The target was a RidA family protein from an unclassified Acidocella.

Target sequence: MIHKRIRPFNTKDTYPEQRLDNDLCQAVVAGKTIYLRGQVAQDLDTRENVAVGDPSGQAEKVMANITLLLGECGAGLETICKVTVYLTDIRHREPVYRVLGRWMKGVYPVFTGLVVVALARPEWLVEVDIIAELP

Starting antibody Fv, numbered sequentially along each chain: VH: QVQLQQSGADLVRPGASVKLSCTASGFDFTGYYLHWVKQRPEQGLEWIGRIDPFDGKTKYAPKFQDKATLTADTSSNTAYLQLSSLTSEDTAVYYCGREYKYDSWGQGTTLTVSS VL: DIVMTQSQKLMSTSVGDRVSITCKASQIVSYELAWYQQKPGQSPKPLIYLAMFRHTGVPDRFTGSGSGTDFTLTINNVQSDDLADYFCLQDYDFPLTFGAGTKLELK

All structures and changes in binding described here were computed predictions, not measurements.

The first mutant carried heavy-chain G31->Y in CDR-H1, where the glycine made a backbone hydrogen bond to target R102. It scored above the starting design and became the parent, the design on which further mutations were made. The tyrosine kept the backbone bond and also lay against target R98. Nearby, heavy-chain T30 gained a hydrogen bond to that arginine, while heavy-chain D52 lost its salt bridge to it. The ring probably helped by covering surface that glycine could not reach.

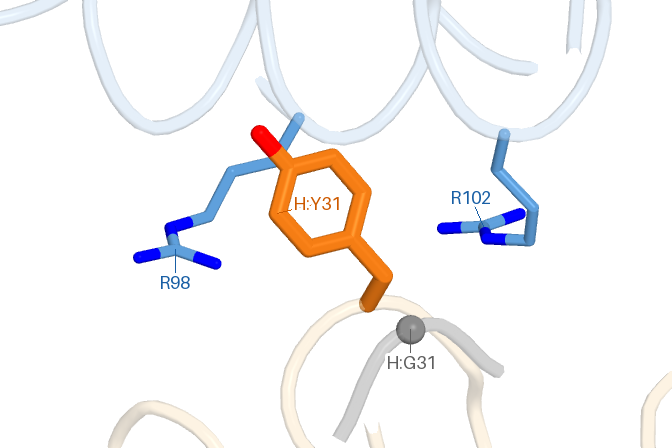
Heavy-chain G31->Y beside target R98 and R102, with the old residue in gray, the new side chain in orange and target residues in blue. Dashes in these pictures mark polar contacts in a single prediction; the discussion ignores those that don't recur across predictions.

Next came heavy-chain Y33->W in CDR-H1 together with heavy-chain F54->W in CDR-H2. The tyrosine had rested against target E60 and R102, and the phenylalanine against target E94 and R98. The pair scored above the parent, and both were kept. Heavy-chain W33 now covered target S56, G57 and E60, while heavy-chain W54 added target P95 to the contacts at its position. Broad indole rings plausibly suited these helical surfaces, especially where a target glycine left the backbone accessible, though this mutant alone could not divide the credit.

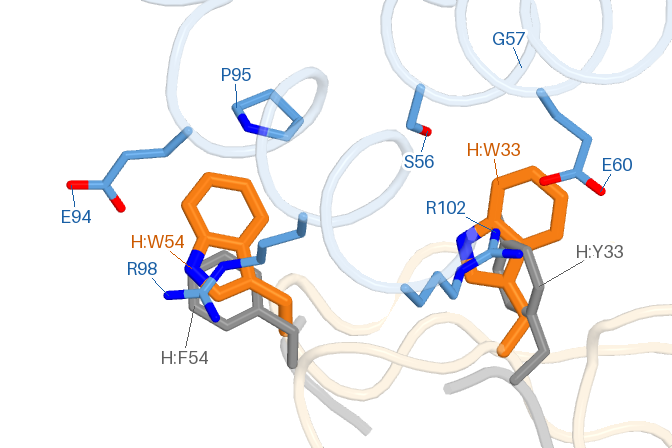
Heavy-chain Y33->W and F54->W with target S56, G57, E60, E94, P95, R98 and R102.

Light-chain F53->L in CDR-L2 was paired with light-chain Y92->D in CDR-L3. The phenylalanine sat on target T67, L68 and G71, and the tyrosine leaned on target D43 while hydrogen bonding to T46 and E48. This mutant scored far below the parent and was dropped. It could not be placed reliably on the target, so its contacts were unknown. An aspartate facing an acidic loop may have been repelled, and leucine may have covered the helix less well.

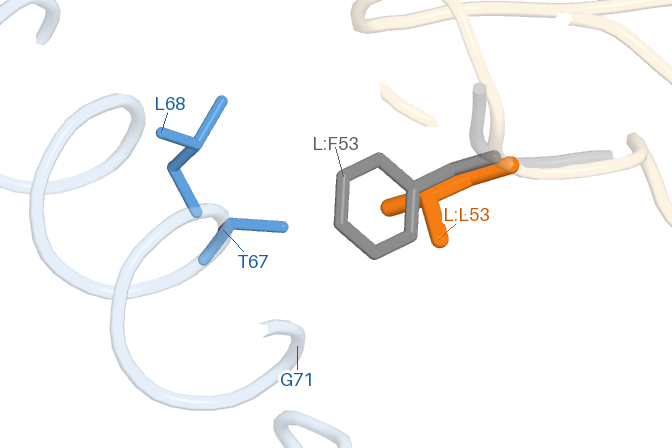
Light-chain F53->L overlaid on the parent's pose, near target T67, L68 and G71.

In CDR-L1, light-chain S30->T and E32->Q were tried together. The serine hydrogen bonded to target D43 and D45, while the glutamate formed a salt bridge with target K61 despite lying near the similarly charged D43. The result scored far below the parent, with no dependable binding geometry. Glutamine would have given up the salt bridge, and threonine's extra methyl group could have crowded the loop. Either or both might have been responsible.

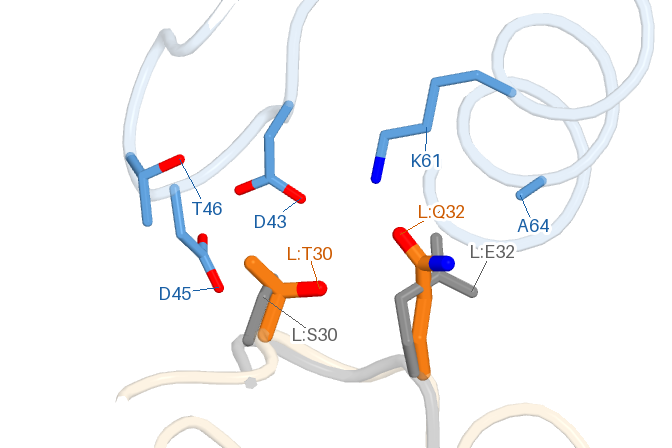
Light-chain S30->T and E32->Q overlaid on the parent's pose, with target D43, D45, T46, K61 and A64.

Another mutant combined heavy-chain Y31->D with the reversion of heavy-chain W33->Y. In the parent, position 31 touched target R98 and G101 and made its backbone bond to R102, while the tryptophan covered target S56, G57 and E60. The combination scored below the parent and was set aside. The aspartate kept the backbone bond and formed a salt bridge with target K105, the tyrosine hydrogen bonded to target E60, and heavy-chain D52 again paired with target R98. These polar gains apparently did not repay the lost packing, which included that of heavy-chain W54 on target E94 and P95.

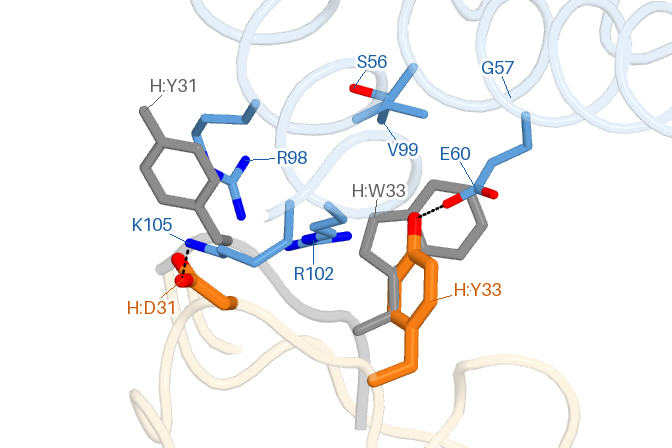
Heavy-chain Y31->D and W33->Y among target S56, G57, E60, R98, R102 and K105.

Heavy-chain W33->Y was then made alone, again replacing the ring that lay over target S56, G57 and E60. It scored below the parent. The tyrosine only grazed target S56, E60 and R102, and heavy-chain W54 lost touch with target P95. This isolated a benefit of tryptophan at position 33, most likely because its larger ring reached a surface that tyrosine could not cover.

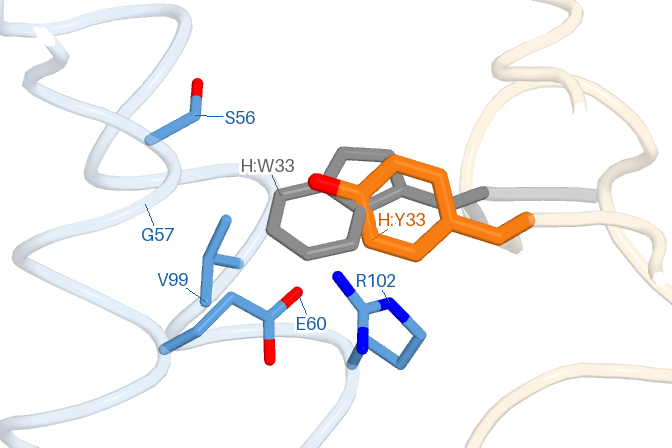
Heavy-chain W33->Y with target S56, G57, E60, V99 and R102.

Heavy-chain K59->N changed a CDR-H2 lysine that just brushed target D54. The mutant scored far below the parent. The asparagine made no lasting contact, and heavy-chain W33 came away from target S56, G57 and E60, although heavy-chain K101 gained contact with target W103. The lysine's charge may have helped hold this edge of the interface in place, but its faint direct contact hardly explained so large a drop.

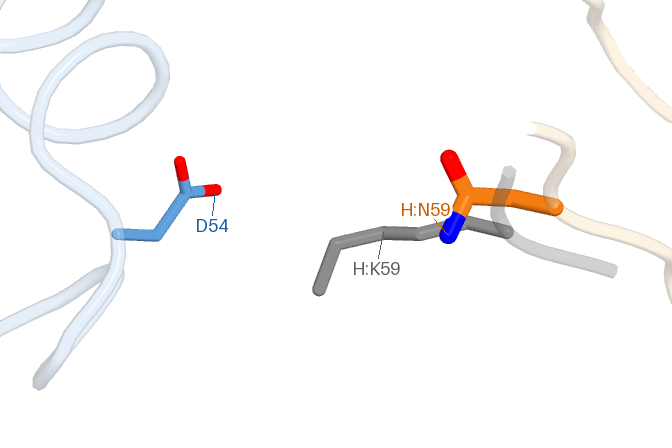
Heavy-chain K59->N near target D54.

Light-chain S30->R replaced the serine that hydrogen bonded to target D43 and D45 with a long, positive side chain. This scored far below the parent, and no trustworthy model of the complex emerged. Although arginine complements aspartate in charge, there was perhaps too little room for it in a spot that fitted serine.

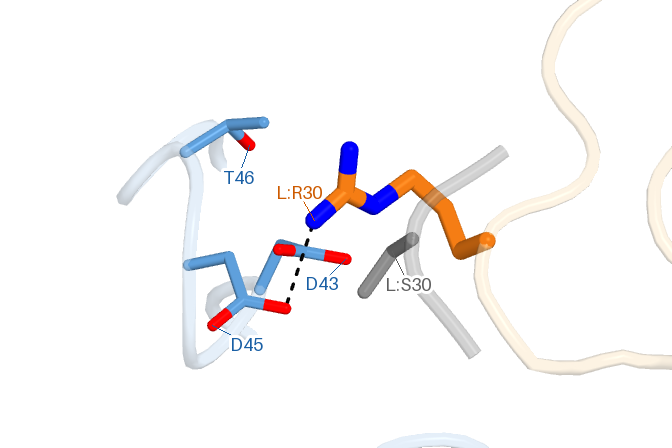
Light-chain S30->R beside target D43, D45 and T46.

Heavy-chain Y31->L arrived with heavy-chain K57->R in CDR-H2. The tyrosine lay against target R98 and G101 and bonded through the backbone to R102, whereas the lysine had no consistent partner. Together they scored far below the parent, and the antibody's placement became uncertain. Losing the flat ring against target R98 was a plausible cause, but an effect of the new arginine could not be excluded.

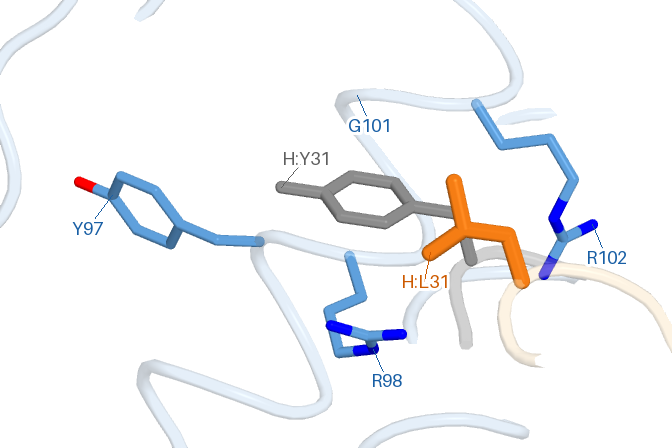
Heavy-chain Y31->L with target Y97, R98, G101 and R102.

Light-chain Y92->V altered the tyrosine that contacted target D43 and hydrogen bonded to T46 and E48. The valine version scored far below the parent. It made no stable contact with the target, and heavy-chain W33 also slipped off target G57. Because valine is uncharged, repulsion was not needed to produce a drop here. Both replacements tried at this position lacked the tyrosine's reach and hydroxyl group, which probably mattered for engaging the loop.

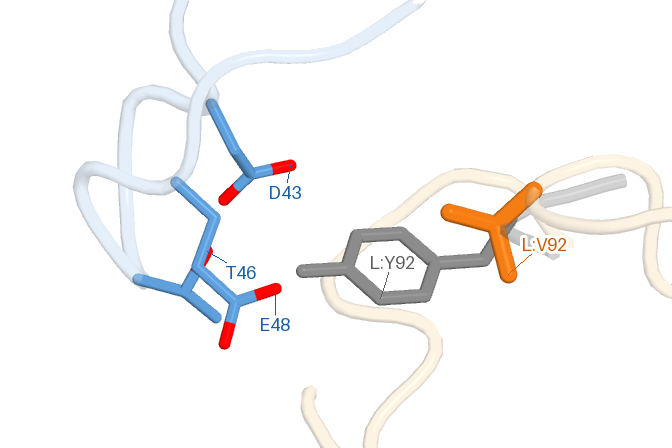
Light-chain Y92->V facing target D43, T46 and E48.

Light-chain E32->D shortened the acidic side chain that paired with target K61 and sat close to target D43. It scored above the parent and took its place. Both the salt bridge and the nearby like charge remained. Light-chain L50 gained contact with target L68, while light-chain S30 lost its bond to target D45. The shorter side chain may have let the light chain settle closer to the helix without sacrificing the charge pair.

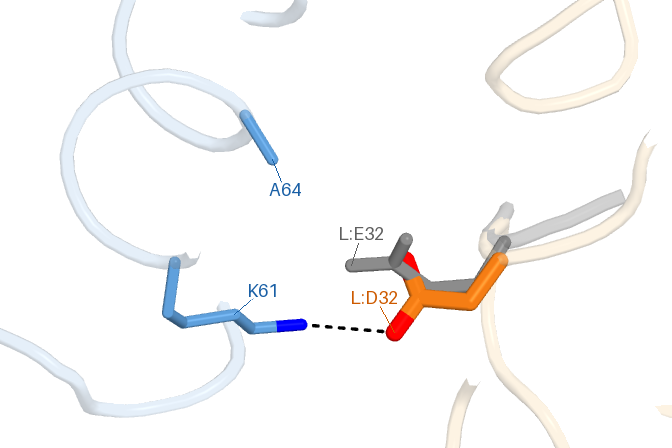
Light-chain E32->D next to target K61 and A64.

On this new parent, light-chain Y31->F removed the hydroxyl from a CDR-L1 tyrosine nestled against target D45 and L68. The mutant scored far below the parent and had no reliably predicted position on the target. The hydroxyl may have suited the polar surroundings of target D45, but it made no hydrogen bond to the target in the parent, so the contacts left the size of the loss unexplained.

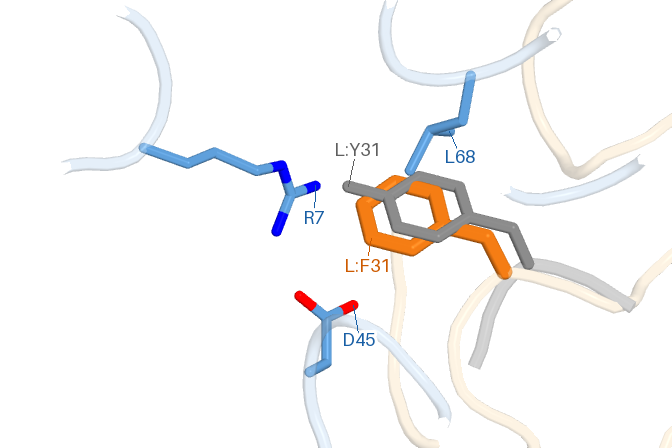
Light-chain Y31->F with target R7, D45 and L68.

Heavy-chain D52->Y in CDR-H2 was combined with light-chain S30->H. The aspartate only skimmed target S56, and the serine hydrogen bonded to target D43. This pair scored far below the parent, leaving no convincing arrangement to inspect. Either larger side chain could have caused crowding. Every mutant that enlarged light-chain S30 had fared badly, which suggested a tight site, though only arginine was tested alone.

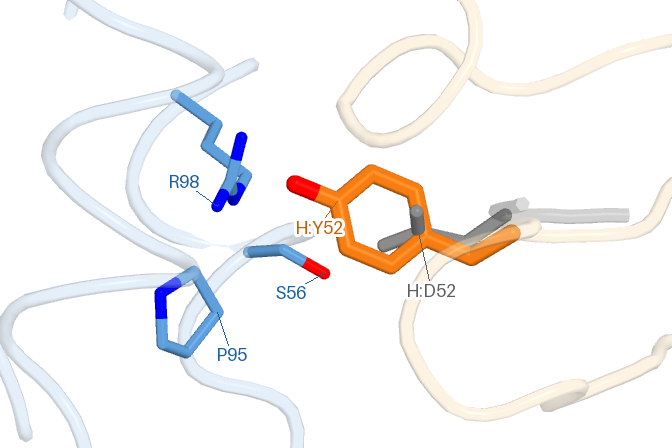
Heavy-chain D52->Y overlaid on the parent's pose, near target S56, P95 and R98.

Heavy-chain R50->K exchanged one positive residue for another in CDR-H2, where the arginine lightly touched target D54. The lysine version scored below the parent and was not kept. It found no steady partner, and heavy-chain W33 lost contact with target S56 and E60, even as light-chain Y31 gained a hydrogen bond to target R7. Arginine's longer reach and broad charged tip may have helped keep the tryptophan seated.

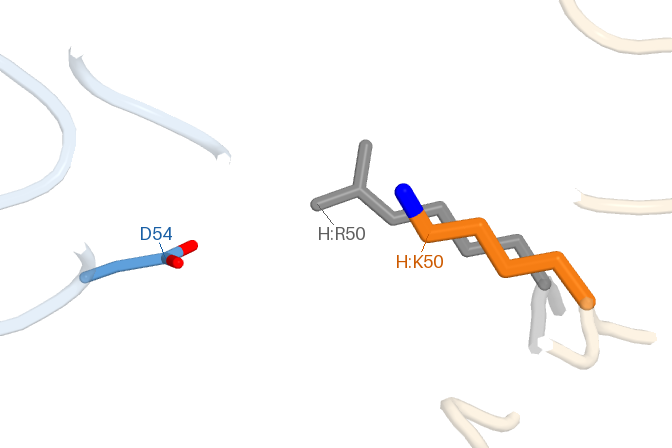
Heavy-chain R50->K near target D54.

Light-chain D93->K reversed the charge of a CDR-L3 residue that had no regular contact with the target. This mutant scored above the parent and was retained. The lysine formed a salt bridge with target E48, with no contacts changing elsewhere. The gain most likely came from replacing a negative charge near an acidic loop with a positive one long enough to reach it.

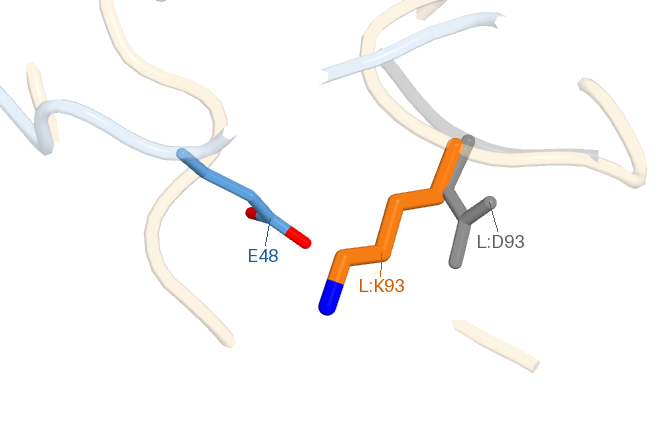
Light-chain D93->K beside target E48.

The best design overall carried heavy-chain G31->Y, Y33->W and F54->W, plus light-chain E32->D and D93->K. It scored far above the starting antibody, and its interface was predicted with confidence.

Final sequence: VH: QVQLQQSGADLVRPGASVKLSCTASGFDFTYYWLHWVKQRPEQGLEWIGRIDPWDGKTKYAPKFQDKATLTADTSSNTAYLQLSSLTSEDTAVYYCGREYKYDSWGQGTTLTVSS VL: DIVMTQSQKLMSTSVGDRVSITCKASQIVSYDLAWYQQKPGQSPKPLIYLAMFRHTGVPDRFTGSGSGTDFTLTINNVQSDDLADYFCLQDYKFPLTFGAGTKLELK

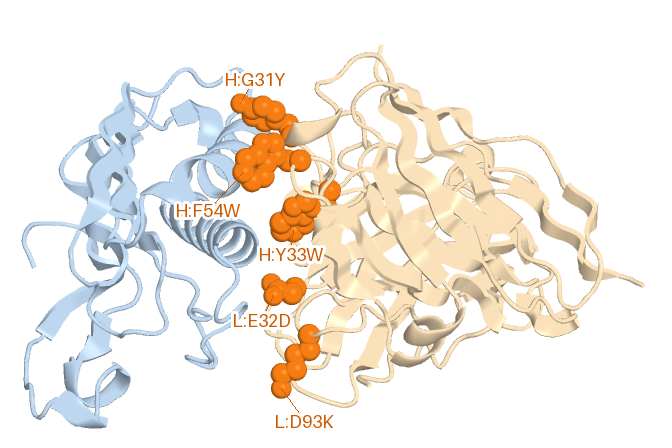
The whole final complex, with the target in pale blue, the antibody in pale orange and the side chains that differ from the start as orange spheres.

Against this target's helices, the predictions favored broad aromatic side chains: heavy-chain Y31 on target R98, and heavy-chain W33 over target S56, G57 and E60. Heavy-chain W54 on target E94, P95 and R98 and light-chain F53 on target T67 and L68 fitted that pattern, although neither was tested alone. Along the target's acidic loop from D43 to E48, the preference was for a small hydrogen-bonding serine at light-chain position 30 and tyrosines at light-chain positions 31 and 92.

Predicted binding also benefited from complementary charges of suitable length: a short light-chain D32 for target K61, light-chain K93 for target E48, and heavy-chain R50 and K59 near target D54. The predictions argued against shrinking the contact rings, trading their packing for polar bonds, enlarging light-chain S30, or assuming that a conservative swap or a lightly touching residue could be changed at no cost.